An aspartate sits at the end of a helix in a bacterial galactose isomerase, with a glutamate one turn behind it and a short glycine- and arginine-bearing loop just ahead. This enzyme is the target, and the binder is a helical minibinder of 90 residues.

Target sequence: MRIAFGTDESTEITRHVKRWLTERGHEVVVVGEDIAWPEVGRGVGEAVADGRAERGVVCCWTGTGVSIAANKVPGVRAALCTDRETAAGARKWNDANVLALGLRLTSATVADEMLDAFLGTAPEQSEAANYTRLG

Starting binder sequence: GKKYSKKDLEELLEEIRKLRRELRRLRAEGKINNKEFEEQDEKFKELLRKIWKIKDDGSLSNKDIQLLYSGFKDTKRDYSELLEEYKKNQ

Folding the sequences together gives this model.
Amino acid sequence: MRIAFGTDESTEITRHVKRWLTERGHEVVVVGEDIAWPEVGRGVGEAVADGRAERGVVCCWTGTGVSIAANKVPGVRAALCTDRETAAGARKWNDANVLALGLRLTSATVADEMLDAFLGTAPEQSEAANYTRLG
Amino acid sequence: GKKYSKKDLEELLEEIRKLRRELRRLRAEGKINNKEFEEQDEKFKELLRKIWKIKDDGSLSNKDIQLLYSGFKDTKRDYSELLEEYKKNQ
């Protein structure tokens, strides 16, 4: 799967995330690293909205800024996730196409769980009545 | 045949973006259901994947672009038929 990736700060976690994705056969399209968080969110969001990537992963300290920025892009549903359950729920109930995570609290183990859930969970069709109203 | 340029790819990309925006709006307004949206949008996404592959490779084969335009024409026809079907059922 083509995955757009961006972070405003490169850390051990961001390097781990990219490695986790490539080890599982995904193509990582690095949109930006160590650039301001609004450009990170916008750039990854645009890559997803324009079909360059099927999903996106955005990182910043808390995850909130990149999540907000990505959600300004029409066609993007970015979800700030903190664990396996929120990542699965973002897919299952909200058809999220961009995973946002905060570097402050995300360990390598939690990142693995979130990525696995986010990339492996299909949306529930019964929930489409709600999330499609966002566009 | 016609000789295609990088400008032709950019125009095609922009046209697909416009059609996809319209398709998202129709779903949000309830004029098409999510299954119909996903089926049609997947056709647009296939075209976009091909466009981005050509752009990333930097290779501009006339044959590849001709096939891309042929696919776009077919996809646009499918989209028009989708719109006609829902107008009849309104």
């Amino acid at each position: 799967m083509r995955i757009a990736f961006g972070t405003d700060e490169s850390t051990e976690i961001t390097r781990h995330v990219k490695r986790w994705l490539t080890e599982r056969g995904h193509e990582v399209v690095v949109v930006g690293e160590d650039i301001a968080w609004p450009e990170v969110g916008r750039g990854v969001g645009e890559a997803v909205a324009d079909g360059r990537a099927e999903r996106g992963v955005v990182c910043c300290w808390t995850g909130t800024g990149v999540s907000i920025a990505a959600n300004k892009v029409p066609g993007v549903r970015a979800a700030l996730c903190t664990d396996r359950e929120t990542a699965a729920g973002a897919r299952k109930w909200n058809d999220a196409n961009v995973l946002a995570l905060g570097l402050r609290l995300t360990s390598a183990t939690v990142a693995d769980e979130m990525l696995d859930a986010f990339l492996g969970t299909a949306p529930e069709q019964s929930e489409a009545a709600n999330y499609t109203r966002l566009g | 045949g016609k000789k295609y340029s990088k400008k032709d790819l950019e125009e095609l990309l922009e046209e697909i973006r416009k059609l996809r925006r319209e398709l998202r709006r129709l779903r949000a307004e309830g004029k098409i259901n999510n299954k119909e949206f996903e089926e049609q949008d997947e056709k647009f996404k296939e075209l976009l994947r091909k466009i981005w592959k050509i752009k990333d490779d930097g290779s501009l084969s006339n044959k590849d672009i001709q096939l891309l335009y042929s696919g776009f024409k077919d996809t646009k026809r499918d989209y028009s038929e989708l719109l006609e079907e829902y107008k009849k059922n309104q």

All structures and binding effects here are computed estimates that await experimental confirmation. Each round makes substitutions in the current lead, the best design so far, and is judged against it. The first lead is the starting design, which has no reliably predicted position on the target.

Round 1 tries R17E+L48V, reversing a charge in the binder's first helix and shortening a hydrophobic side chain in its second. Neither original residue has contacts that can be assigned. Once the pair is made, the predicted interaction with the target is undermined. The variant cannot be placed reliably either, and the two effects cannot be separated.

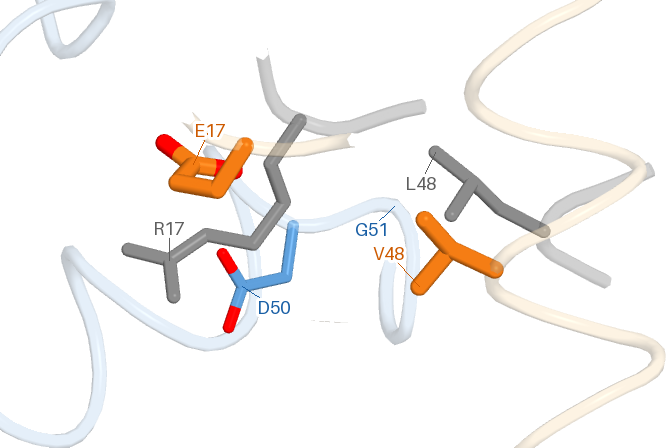
R17E+L48V near target Asp50 and Gly51, with old side chains in gray, new ones in orange and target residues in blue. Each close-up shows one of several predicted models, with close polar atoms joined by dashes; the text follows the consensus of the predictions, so the two can differ.

Round 2 makes R24N, exchanging a first-helix arginine, its partners unknown, for a short neutral amide. The computed effect on binding is unfavorable. The binder's position remains uncertain, so no contact explains the loss.

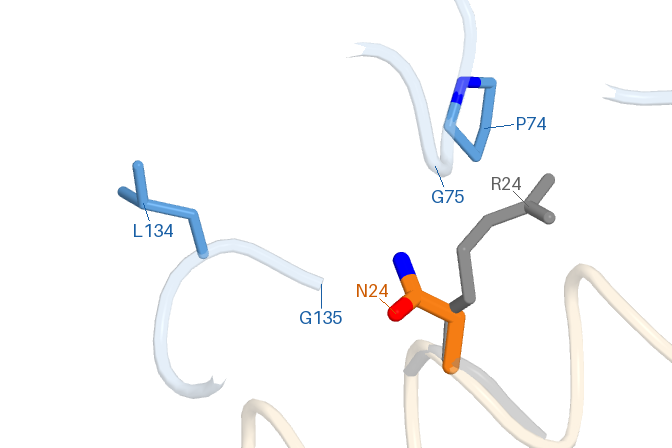
R24N near target Pro74, Gly75, Leu134 and Gly135, with the old binder laid onto the new pose.

In round 3, R27A+D56N removes a positive charge from the first helix and a negative one from the second, neither with an established partner. The pair is flagged as looser in predicted binding than the current lead. No dependable pose emerges, and either substitution could be responsible.

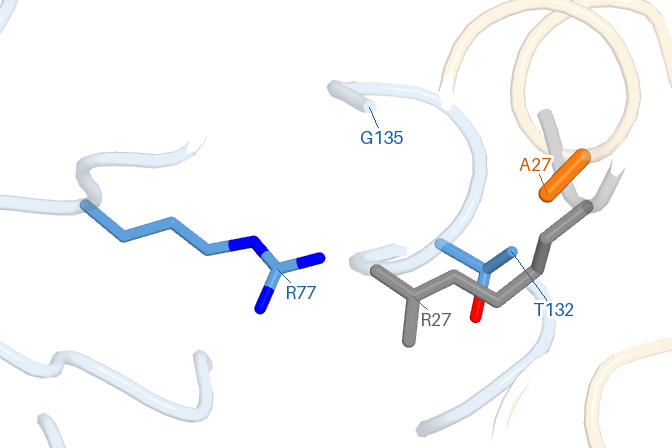
R27A beside target Arg77, Thr132 and Gly135.

Round 4 tries L48Y, replacing the binder's Leu48, whose contacts are undefined, with a large aromatic residue. Relative to the current lead, this is expected to be detrimental to binding. The variant also lacks a settled pose, leaving the cause open.

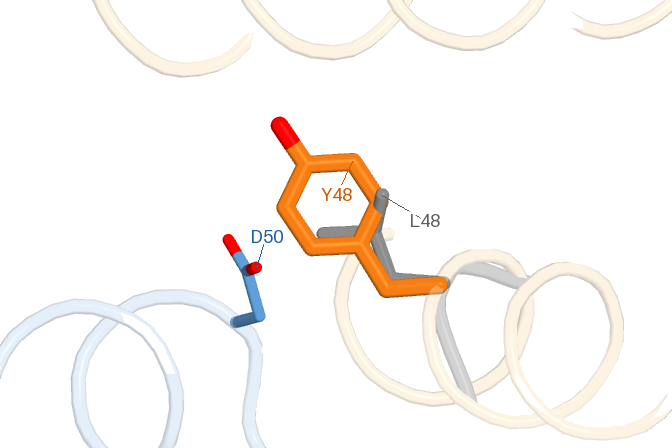
L48Y beside target Asp50, with the old binder superimposed on the new pose.

Round 5 makes A28Y, putting a phenol ring on a first-helix alanine with no known partner. With this substitution, the modelled interaction is weakened. The ring may be too bulky, but there is no trustworthy geometry against which to check that idea.

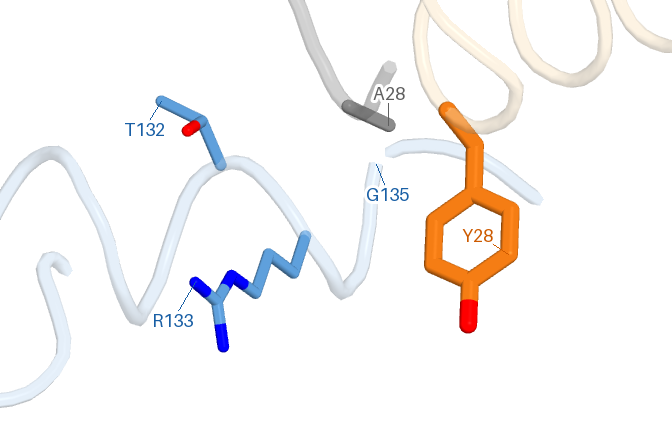
A28Y near target Thr132, Arg133 and Gly135.

Round 6 tries L48S, giving the binder a small hydroxyl-bearing side chain in place of the still unplaced Leu48. Evaluated for predicted binding, the call is favorable, and the variant becomes the current lead. The binder now adopts a credible pose, with its Ser48 against target Asp50. Serine plausibly suits a close approach to a carboxylate, which leucine or tyrosine would crowd and shield from water.

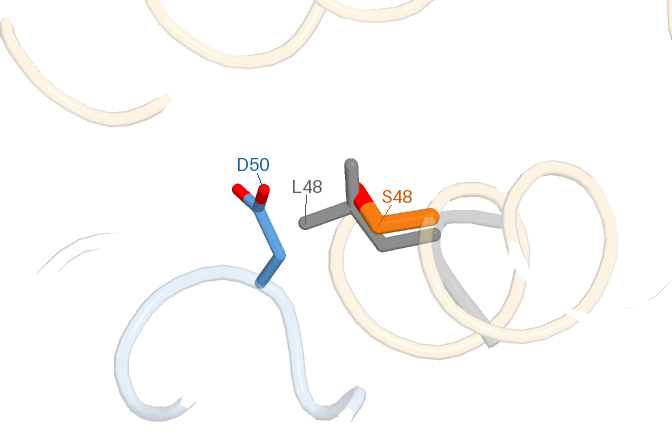
L48S beside target Asp50, with the old binder laid onto the new pose.

In round 7, L13I moves the branch point of the binder's Leu13, a first-helix residue that only grazes target Asp50. The prediction flags it, with some doubt, as looser than the current lead, and leucine stays. The pose becomes uncertain again, which so marginal a contact does little to explain.

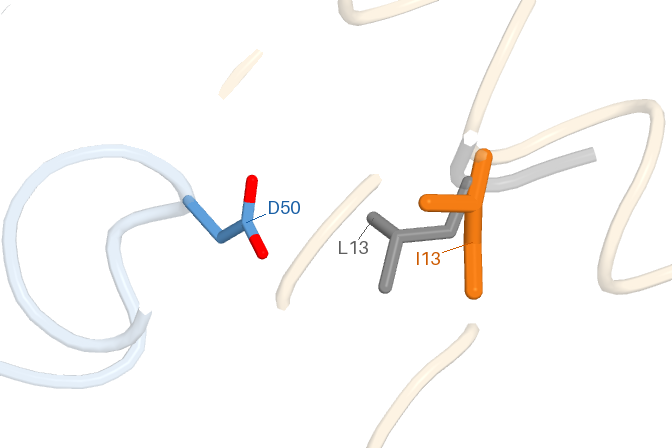
L13I near target Asp50.

Round 8 makes R24H in the first helix, where the binder's Arg24 lies against target loop residues Pro74 and Gly75 and the chain-ending Gly135. The substitution is predicted to benefit binding and is carried forward. His24 keeps the contacts with both glycines but leaves the proline. Elsewhere, binder Arg17 gains a salt bridge to target Glu46, and binder Arg49 comes near the like-charged target Arg2. A compact ring may lie well on exposed glycine backbone and let the helix settle. Asparagine offers less flat surface, though it was tried only before Ser48 was present.

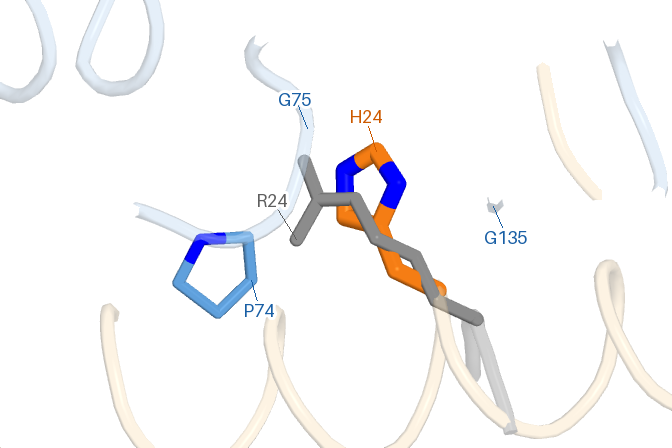
R24H with target Pro74, Gly75 and Gly135.

Round 9 introduces R20N+K35E. The binder's Arg20, in the first helix, hydrogen-bonds to the backbone of target Ala49, while its Lys35, in the second, has no lasting contact. Once both are replaced, the predicted interaction is strengthened, and both substitutions join the current lead. Asn20 merely brushes target Ala49, and Glu35 finds no steady partner. Binder Lys45 now rests on target Asp50, while binder Trp52 stops packing against it. The gain despite a lost hydrogen bond may reflect this rearrangement, or a less positive binder facing a site that includes several arginines. Neither substitution can be credited alone.

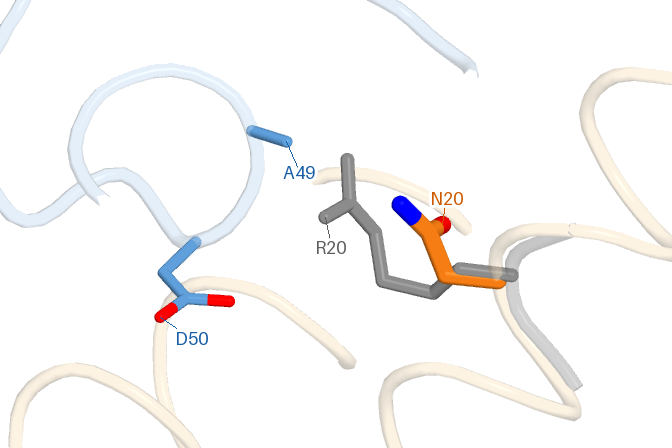
R20N beside target Ala49 and Asp50.

Round 10 tries R27K+A28V, late in the first helix. Binder Arg27 lies against target Thr132 and hydrogen-bonds to the backbone of Gly135, close to the positive charge of target Arg77. Binder Ala28 skims the target's tail from Thr132 to Gly135. The computed verdict on binding is unfavorable. Lys27 bonds to the backbone of target Thr132 instead, and Val28 meets target Leu134. Binder His24 shifts from the two glycines to target Pro74, and binder Phe37 reaches Gly135. The pair seems to displace a better arrangement around the tail, so new contacts need not mean improvement.

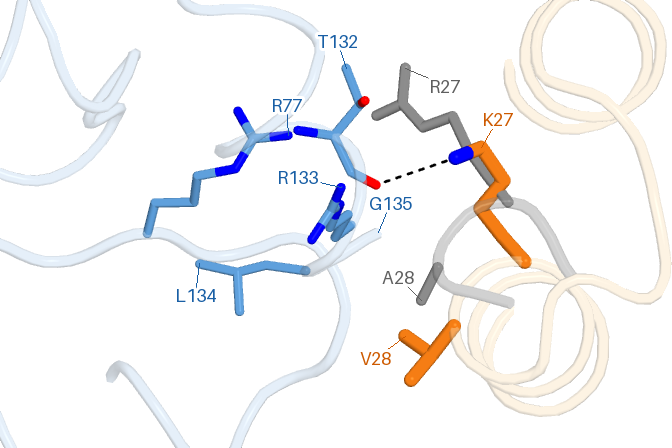
R27K+A28V with target Arg77 and Thr132 through Gly135.

In round 11, R17Y replaces the binder's Arg17, which lies along target Glu46 and forms salt bridges with both Glu46 and Asp50. This one is flagged as far looser in predicted binding than the current lead. The variant no longer has a reliable pose. The likely reason is that a neutral phenol cannot stand in for a positive guanidinium group spanning two carboxylates.

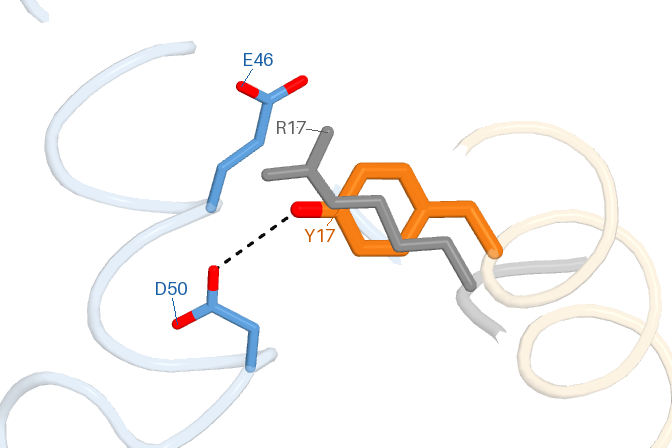
R17Y with target Glu46 and Asp50.

Round 12 makes W52Y+Y69F. The binder's Trp52, in the second helix, hydrogen-bonds to target Asp50 and leans on target Arg52, while its Tyr69, in the third, makes no persistent contact. The pair is expected to be detrimental to binding. Tyr52 keeps both interactions and adds packing on Asp50, but the salt bridge from binder Asp56 to target Arg52 disappears. The smaller ring may support that arginine less well, although an indirect effect of Phe69 cannot be excluded.

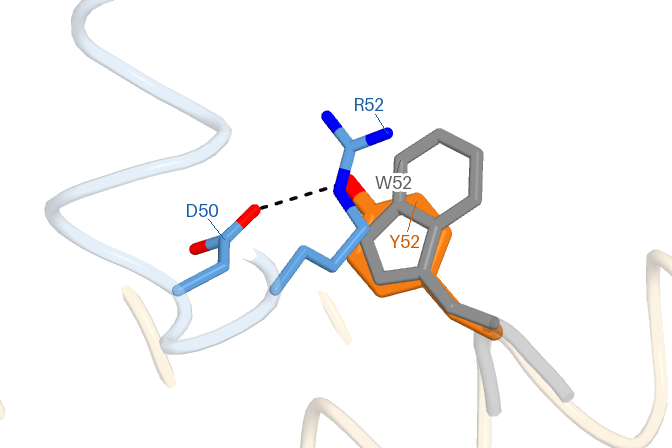
W52Y with target Asp50 and Arg52.

Round 13 repeats L13I in the current lead, where binder Leu13 still makes glancing contact with target Asp50. With isoleucine in place, the predicted interaction is essentially preserved, and the substitution is not adopted. Ile13 has no steady contact, binder Arg17 draws near target Arg52, and binder Asp56 loses its salt bridge. That bridge therefore appears dispensable here. The contrast with round 7 suggests that a better-anchored binder absorbs a small disturbance more easily.

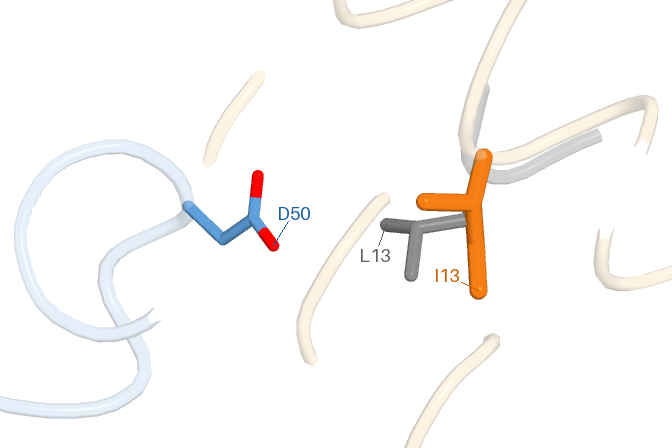
L13I in relation to target Asp50.

Round 14 tries R21A+S61D. The binder's Arg21, in the first helix, rests on target Pro74, and its Ser61 sits in a loop without a regular partner. The predicted effect on binding is favorable, and both substitutions are kept. Ala21 still meets the proline, while Asp61 makes no stable contact. A methyl group seems sufficient for this nonpolar ring, and both changes again lower the binder's net charge. The contacts do not reveal which substitution matters.

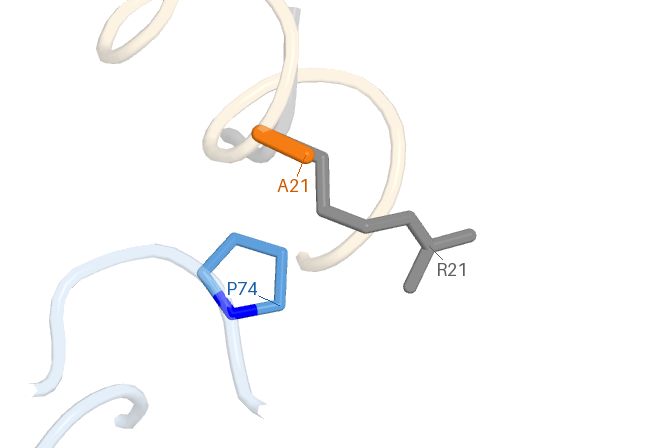
R21A beside target Pro74.

In round 15, R49K+D56A alters the second helix. Binder Arg49 lies against target Gly51 and hydrogen-bonds to its backbone, despite the nearby target Arg2, and binder Asp56 pairs with target Arg52. The calculation flags the variant as far looser than the current lead. Lys49 still touches Gly51 but loses the hydrogen bond, Ala56 has no partner, and binder Arg17 approaches target Arg52. Since losing the Asp56 bridge is tolerated in round 13, suspicion falls on the missing backbone bond, though this pair cannot prove it.

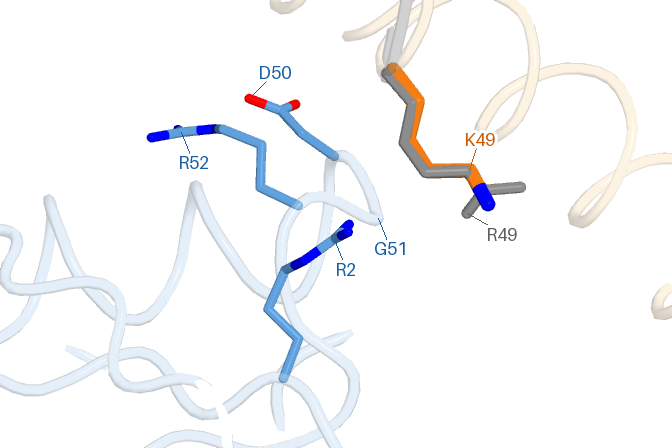
R49K among target Arg2, Asp50, Gly51 and Arg52.

Round 16 makes R17F, placing a wholly nonpolar ring where binder Arg17 bridges target Glu46 and Asp50. Relative to the current lead, it is predicted to be severely detrimental to binding. As with tyrosine, the binder cannot be placed with confidence. The two results suggest that these acids need a positive partner, for which aromatic bulk is no substitute.

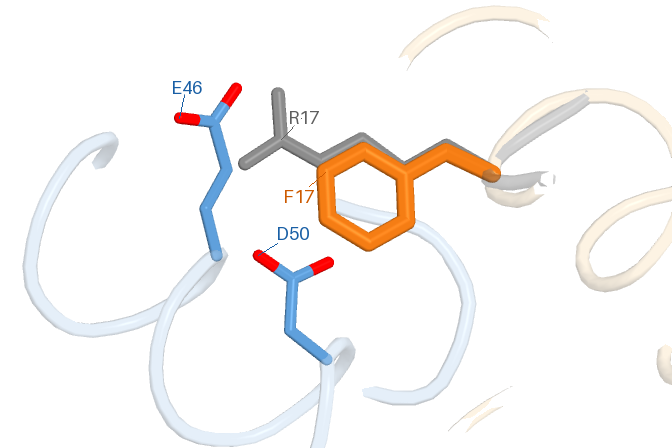
R17F near target Glu46 and Asp50, with the variant laid onto the earlier design's pose.

Round 17 tries S59V at a binder loop serine that has no sustained contact with the target. After the substitution, the modelled interaction stays much as in the current lead, which is retained. Val59 likewise finds no partner. Binder Glu14 moves near the like-charged target Glu46, apparently at little cost.

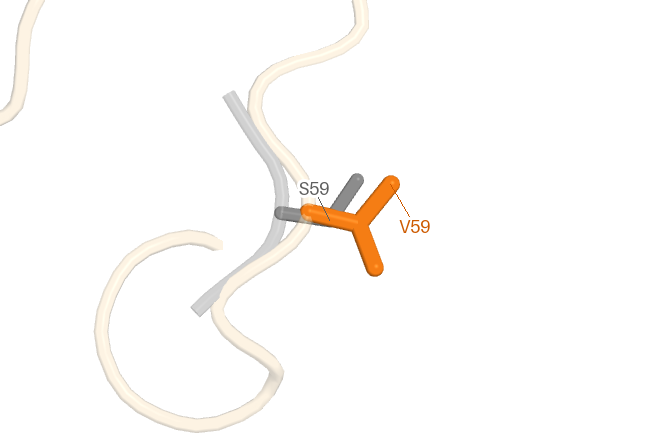
S59V, with no target residue close enough to be drawn.

In round 18, N33T changes the binder's Asn33, another loop residue without a steady partner. Assessed for predicted binding, the call is neutral, and asparagine stays. Thr33 does not engage the target either, which probably explains why this polar exchange matters so little.

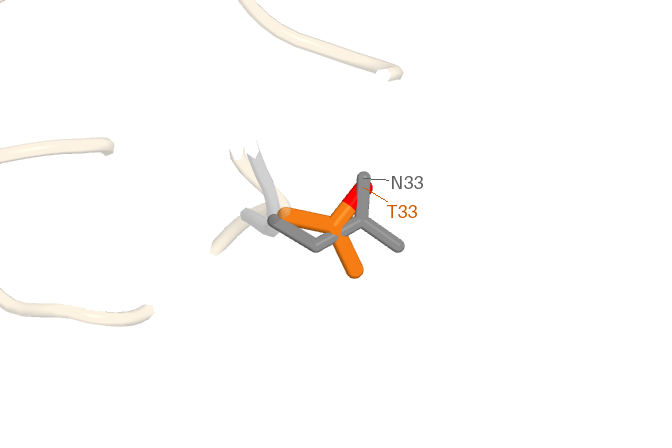
N33T, with no target residue near enough to appear.

Round 19 makes R49Y, replacing the binder arginine that covers target Gly51 and bonds to its backbone near target Arg2. It is flagged as far looser in predicted binding, and the current lead stands. Tyr49 lies against target Arg2 and Arg52 but abandons Gly51. Binder Arg17 loses its packing on target Glu46 and nears target Arg52, and binder Asp56 loses its salt bridge. Removing a like-charge encounter evidently does not compensate. Lysine and tyrosine both forfeit the Gly51 hydrogen bond, supporting the inference that it helps hold the second helix in place.

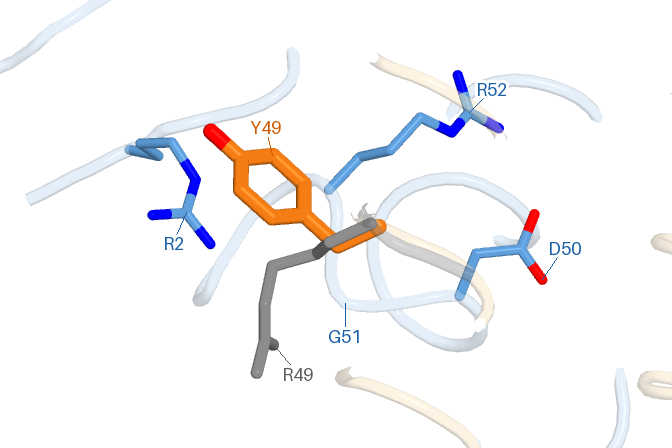
R49Y among target Arg2, Asp50, Gly51 and Arg52.

The best design overall is the lead from round 14, carrying R20N+R21A+R24H+K35E+L48S+S61D. It is predicted to bind far better than the starting design, and its interface is modelled with confidence.

Final binder sequence: GKKYSKKDLEELLEEIRKLNAELHRLRAEGKINNEEFEEQDEKFKELSRKIWKIKDDGSLDNKDIQLLYSGFKDTKRDYSELLEEYKKNQ

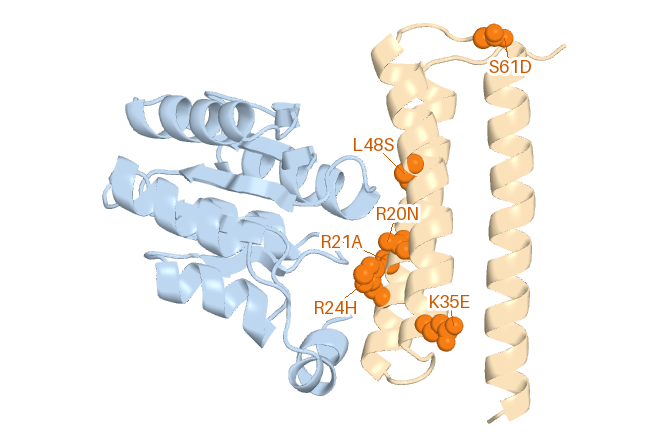
The whole final complex, with the target in pale blue, the binder in pale orange and side chains that differ from the start as orange spheres.

For this target, the predictions favor two helices, each anchored by an arginine. Binder Arg17 pairs with target Glu46 and Asp50, and binder Arg49 bonds to the backbone of target Gly51. Around target Asp50, the favored binder has a small polar serine at position 48, a lysine packing from position 45 and a tryptophan at position 52 that donates a hydrogen bond while resting on target Arg52. The salt bridge from binder Asp56 appears secondary. Toward target Pro74, Gly75 and the chain's tail, the predictions favor compact binder residues, Ala21, His24 and Ala28, with Arg27 reaching the backbone of target Gly135.

Shedding positive charge outside the anchors accompanies two predicted gains, although only through paired substitutions, and the single loop substitutions make little difference. The predictions argue most strongly against aromatic replacements for either anchoring arginine. They also disfavor bulk at binder positions 28 and 48 and, on the weaker evidence of paired substitutions, lysine in place of an arginine that bonds to the target's backbone.